# Mutations in a minibinder designed against acyl-coenzyme A thioesterase 13

Target, acyl-coenzyme A thioesterase 13 from Macrostomum lignano: VACTKNTCTVELAIDTEHANTYGTLHGGLTASLVDTMTTMALVANNSPPGVSVELSVSYMRPAAVGSTLLIHSEIVKLGKSMAFLTSEFRDKESGKLIATGKHIKHL

Starting binder, 90 residues: MSERQFLEIIFNALVKTLMEMGGFSRSQAIYLAAQFIKGGEMSSENISLEEVREFALKNPQIVESLLKMDLSPETKEALREAREEIRKAQ

The target site combined a largely nonpolar helical surface (L29 to A44), a strand (C8 to L12), the polar pair E17 and H18, and loops at V1 to C3 and N46 to P49. In the starting complex, binder M21, F24 and F36 covered the helical surface. Binder helix 2 also reached the strand and the polar pair, while helix 4 lay against target V43 to P49.

All structures and binding outcomes described here were computed rather than measured. Each variant was made from, and compared with, the best design up to that point, called the current lead.

## Q61->H and S65->N

Q61->H with S65->N was predicted to help binding, and this variant became the current lead. Both positions lay in binder helix 4. H61 kept the glutamine's hydrogen bond to the backbone of target A44 and its contact with N46, and added packing against A44. N65 still touched target V43 but hydrogen-bonded to N46 instead of the S47 backbone. Binder L66 also gained contact with target V43, and binder F36 a backbone hydrogen bond to target A2. Side chains that both pack and hydrogen-bond may suit this helix-to-loop junction, although the contributions of the two mutations were not separated.

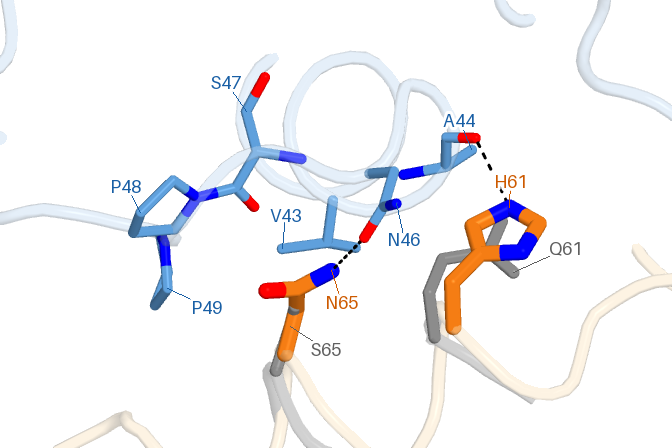
Q61->H and S65->N near target V43, A44, N46 and S47, with old side chains in gray, new ones in orange and target residues in blue. Each close-up shows one of several predicted models, with close polar atoms joined by dashes; the discussion ignores those that don't recur across predictions.

## F36->W and N65->D

When modelled, F36->W with N65->D looked like a large downgrade, and no reliable complex emerged. Binder F36, in helix 2, had nestled among target C3, C8, V10, M37 and M40, where tryptophan may have been too bulky. Aspartate at 65 placed a charge beside target V43 and could no longer donate a side-chain hydrogen bond to N46. Either change could have been responsible.

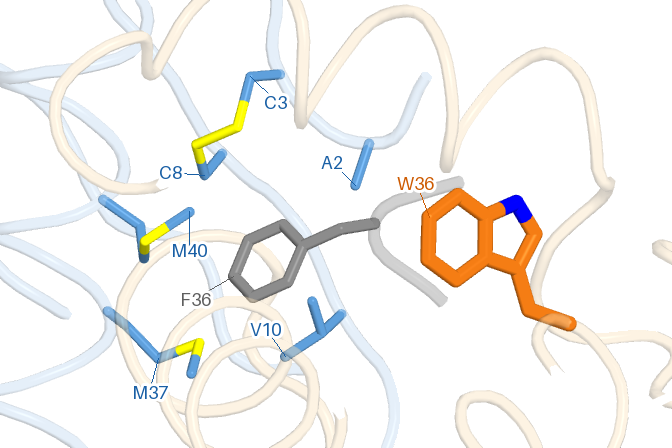
F36->W, overlaid on the earlier pose, among target C3, C8, V10, M37 and M40.

## G39->M and M42->D

With G39->M and M42->D, the binder was expected to hold the target far more loosely, and its placement became uncertain. Both were binder loop residues with only marginal contacts, G39 with target V1 and A2, and M42 with target E11. Losing glycine may have strained the loop, and aspartate may have been repelled by E11.

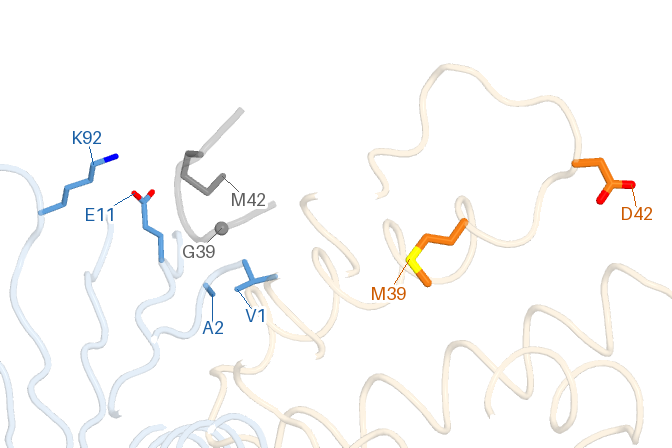
G39->M and M42->D, overlaid on the earlier pose, near target V1, A2 and E11.

## Q35->Y and K68->G

Q35->Y with K68->G made the binder much less sticky in the prediction, leaving no dependable pose. Binder Q35, in helix 2, had rested on target V10 and E11 and hydrogen-bonded to the E11 backbone, a role well suited to a flexible amide. Binder K68 had leaned on target P49. Glycine removed that side chain and could also have destabilized helix 4.

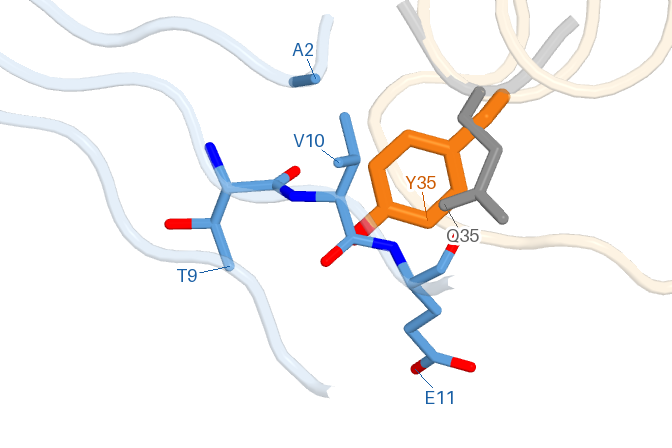
Q35->Y, overlaid on the earlier pose, beside target T9, V10 and E11.

## I30->A and Y31->H

I30->A with Y31->H raised predicted binding, and both mutations were carried into the current lead. Position 30 of binder helix 2 had no consistent target contact before or after. Its neighbor Y31 had only grazed target E11 to A13, whereas H31 hydrogen-bonded to the E11 backbone. The shorter ring plausibly brought a polar atom to the right distance from the strand, though neither mutation was tested alone. The gain came despite loss of the backbone bond between binder F36 and target A2.

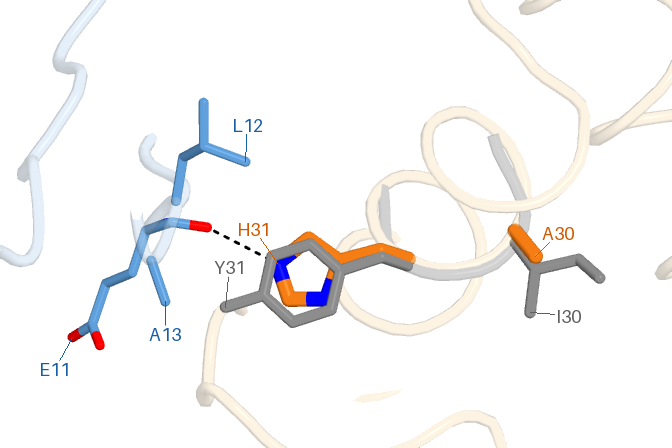
Y31->H and I30->A with target E11, L12 and A13.

## K38->R and L66->E

The computed outcome of K38->R with L66->E was a large loss of binding, with no trustworthy pose. The first was a conservative exchange at a helix 2 position that scarcely reached target V1. The second put a carboxylate where binder helix 4 had presented leucine to target V43. Burying a charge is costly, which made L66->E the likelier cause, although it was not isolated.

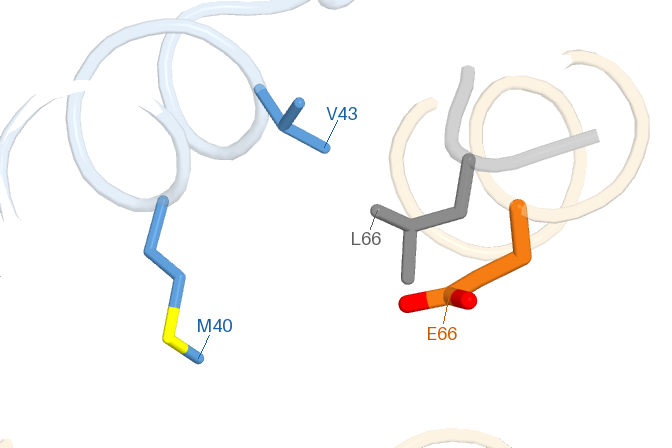
L66->E near target M40 and V43.

## G39->I

G39->I alone appeared to hurt predicted binding, and the current lead was retained. Glycine had brushed target V1 and A2, and isoleucine merely brushed V1. These slight contacts did not explain the loss. The binder loop may have needed backbone angles that glycine adopts more easily than other residues.

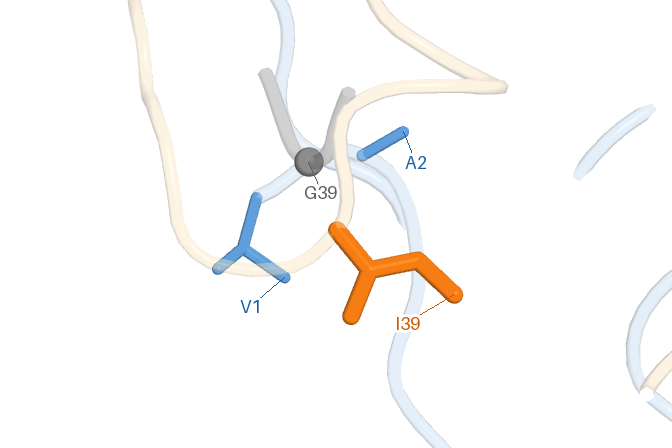
G39->I beside target V1 and A2.

## G39->S and N65->L

In the model, G39->S with N65->L was a severe downgrade that left the complex poorly defined. Leucine in binder helix 4 could not reproduce the hydrogen bond from N65 to target N46. Serine, though small, again removed the glycine from the binder loop near target V1 and A2. Each replacement of G39 thus accompanied a loss, but only isoleucine was tested alone.

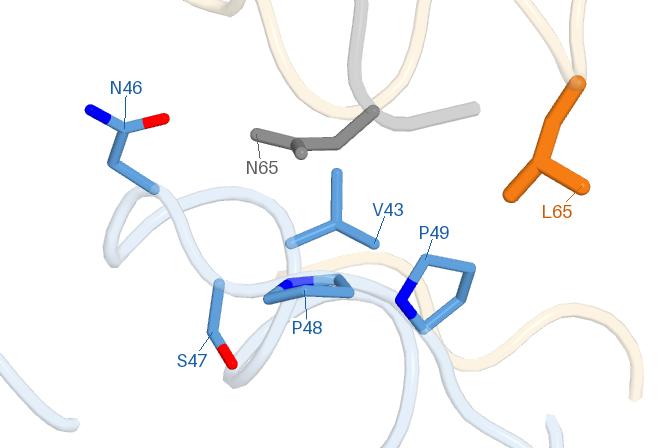
N65->L, overlaid on the earlier pose, near target V43, N46 and S47.

## L32->K and I37->L

Once L32->K and I37->L were introduced, the binder was predicted to bind far more weakly and in a different pose. In binder helix 2, L32 had packed against target V10. K32 instead lay against target A44 and hydrogen-bonded to its backbone and to N46, while position 37 lost its faint contact with target V1. A charge facing the nonpolar V10 may have disfavored the original arrangement, and the new hydrogen bonds did not compensate.

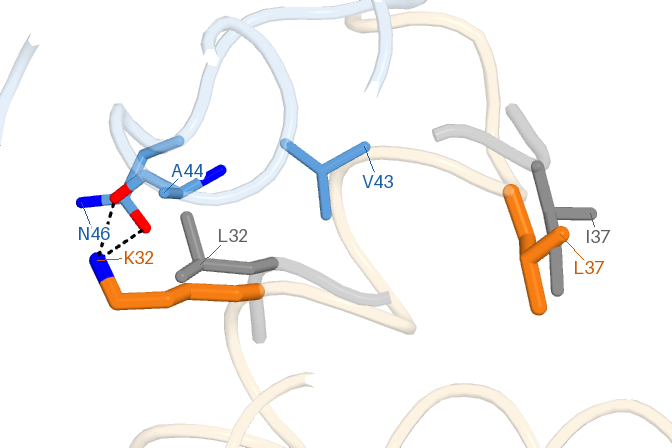
L32->K and I37->L with target V43, A44 and N46, the old binder overlaid on the new pose.

## I62->L

I62->L left the binder less sticky in the model and was not kept. In binder helix 4, isoleucine had touched both target V43 and A44, but leucine reached only V43. Neighboring binder H61 lost its hydrogen bond and packing with target A44, and binder F36 lost contact with target A2. Because the two side chains are isomers, the position of the branch probably mattered for seating this helix.

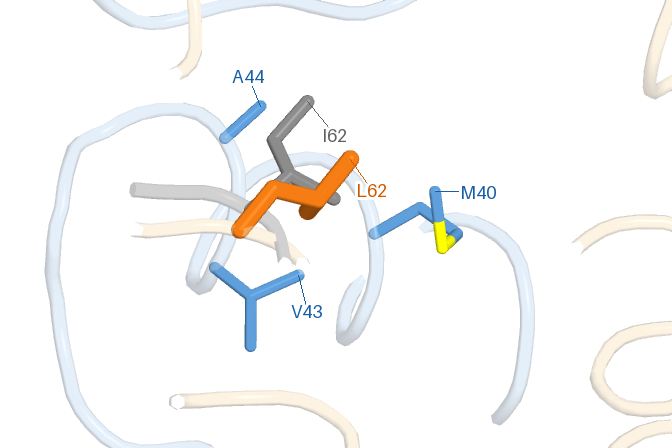
I62->L against target M40, V43 and A44.

## G22->E and Q28->H

G22->E with Q28->H lowered predicted binding. G22, in binder helix 1, had made a backbone hydrogen bond to target S32. E22 bonded to target S32 and T36 and packed against both and L33. In helix 2, H28 kept the glutamine's contact with target H18 and added packing and a hydrogen bond with E17. However, binder L18 and M21 lost target M40, and binder F24 lost target T36. The added bulk may have lifted helix 1 off the surface, trading nonpolar packing for polar contacts.

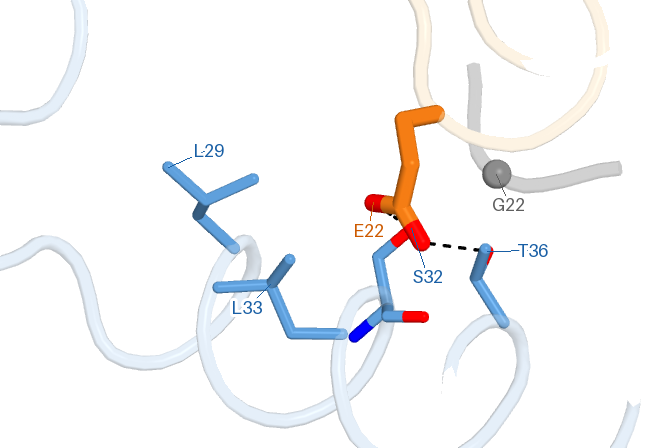
G22->E beside target L29, S32, L33 and T36.

## S27->N and N65->A

The predicted result of S27->N with N65->A was a loss of binding. In binder helix 2, position 27 gave up a marginal contact with target E17. In helix 4, A65 still touched target V43 but could not bond to N46. Contacts from binder L66 to target V43 and binder F36 to target A2 also disappeared. The pattern was consistent with a useful role for the N65 amide, although every change at 65 came with a second mutation.

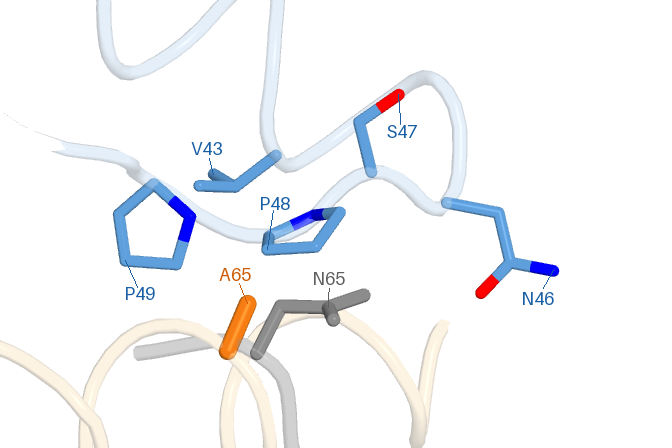
N65->A near target V43, N46 and S47.

## Q28->T

Q28->T seemed to strengthen modelled binding and was adopted into the current lead. Glutamine, early in binder helix 2, had simply rested against target H18, whereas threonine hydrogen-bonded to both E17 and H18. A hydroxyl can donate and accept at once, and a short side chain gives up little freedom on binding, which probably suited this polar pair.

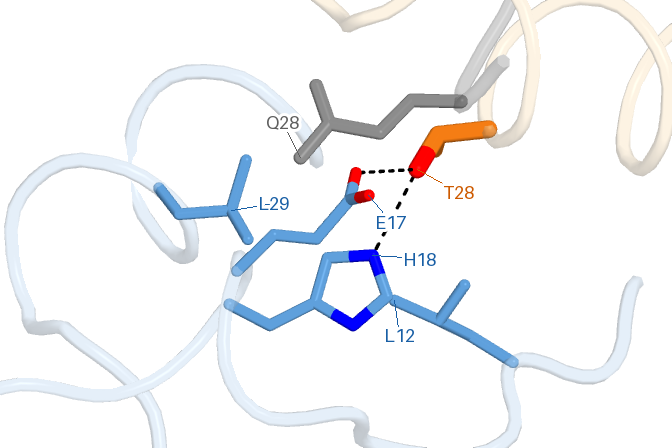
Q28->T with target E17 and H18.

## L32->Y

Evaluated computationally, L32->Y was a downgrade. Tyrosine in binder helix 2 preserved the contact with target V10 and extended to L33 and M37, so lost contacts did not account for the result. The rigid ring may have crowded the site, or its hydroxyl may have been buried without a partner. As with lysine, a larger and more polar residue did not improve on leucine.

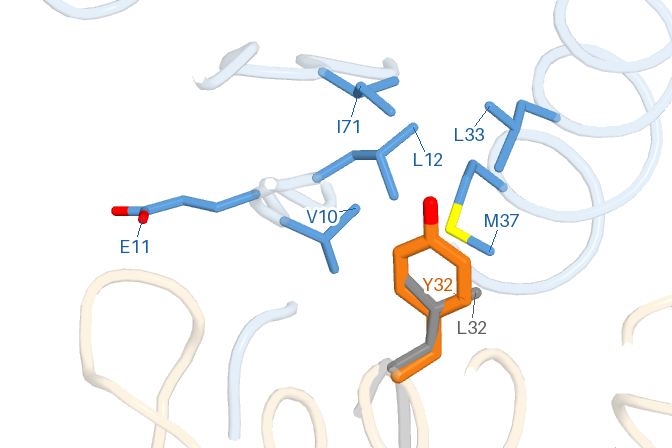
L32->Y among target V10, L33 and M37.

## E41->P and H61->Q

With E41->P and H61->Q in place, the binder was expected to bind much more loosely, and no credible pose was obtained. Binder E41 had no lasting target contact, but proline could have distorted its loop. H61->Q removed the helix 4 ring that packed against target A44. Since glutamine at 61 had supported a complex in the starting design, the proline was a plausible but unproven cause.

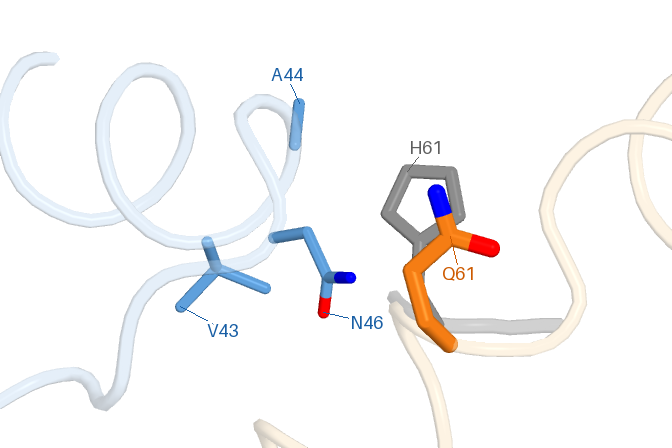
H61->Q, overlaid on the earlier pose, near target V43, A44 and N46.

## G22->H and Q35->Y

G22->H with Q35->Y made the binder far less adhesive in the prediction. Binder H22 packed against and hydrogen-bonded to target S32 and D35, in place of the glycine's backbone bond to S32. Binder Y35 spanned target T9 to E11 and bonded to E11, but the bond to that residue's backbone was gone. Binder K38 gained a backbone bond to target V1. Meanwhile, binder L18 and M21 again lost target M40, and binder M69 lost target T39. Both enlargements of G22 therefore coincided with poorer helix 1 packing, and both variants containing Y35 fared badly, though neither position was changed alone.

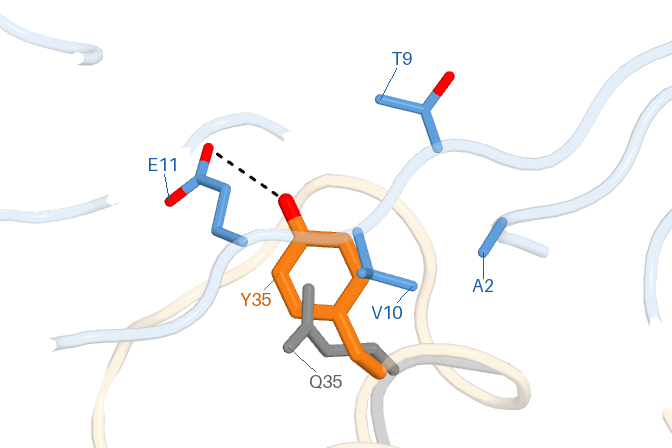
Q35->Y along target T9, V10 and E11.

## N59->R

N59->R kept predicted binding about steady, so the current lead was unchanged. Asparagine in this binder loop had hardly reached target V1, whereas arginine packed against target C3 and bonded to its backbone. Binder L32 gained contact with target M37, and binder G39 a backbone bond to target V1. Contacts from binder M21 to target M40 and binder F55 to target V1 were lost, and these changes may have offset the gains.

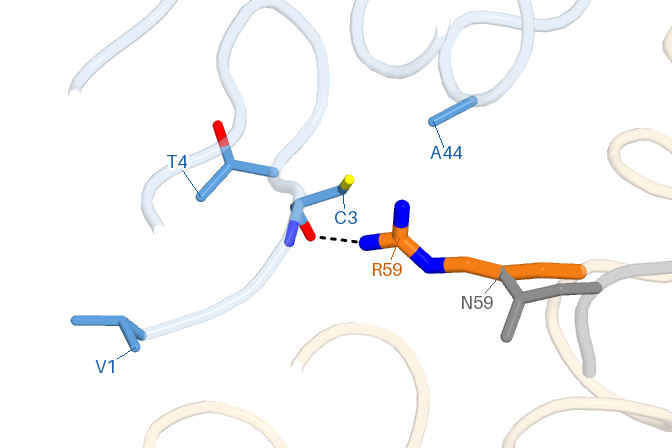
N59->R near target V1, C3 and T4.

## Final design and preferences of the target

The best design overall carried Q28->T, I30->A, Y31->H, Q61->H and S65->N. It was predicted to bind far better than the starting binder, with a confidently modelled interface.

Final sequence: MSERQFLEIIFNALVKTLMEMGGFSRSTAAHLAAQFIKGGEMSSENISLEEVREFALKNPHIVENLLKMDLSPETKEALREAREEIRKAQ

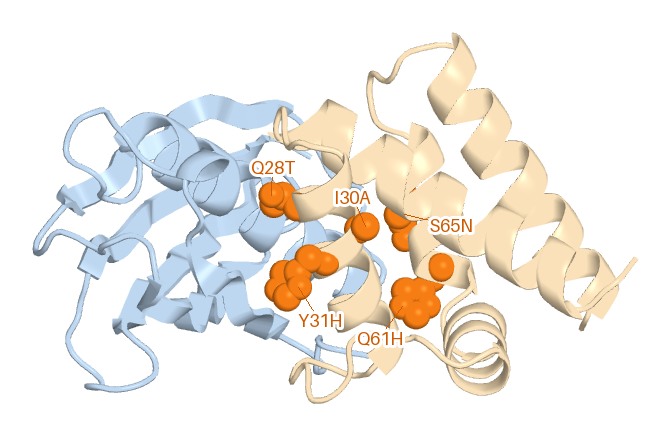
The final complex, with the target in pale blue, the binder in pale orange and side chains that differ from the start as orange spheres.

The predictions favored a closely fitted nonpolar core. Binder L18, M21 and F24 covered the target helix from L29 to M40, with glycine at binder position 22 apparently allowing close approach. Binder L32 met target V10, and binder F36 sat among target C3, C8, V10, M37 and M40. In helix 4, β-branched I62 and nonpolar L66 met target A44 and V43, while binder K68 and M69 rested on target P49.

Around this core, the predictions favored neutral hydrogen-bonding side chains. Binder S25 and T28 served target E17, with T28 also bonding to H18. Binder H31 and Q35 engaged the target E11 backbone, and binder H61 and N65 engaged the target A44 backbone and N46, respectively. Of the adopted mutations, only Q28->T was shown to help on its own.

The predictions argued against replacing binder G22 or G39, adding aromatic bulk at 32, 35 or 36, placing charges at 32 or 66, and changing I62 or N65, although much of that evidence came from paired mutations. Extra contacts brought no predicted benefit when they came at the expense of packing on target M40.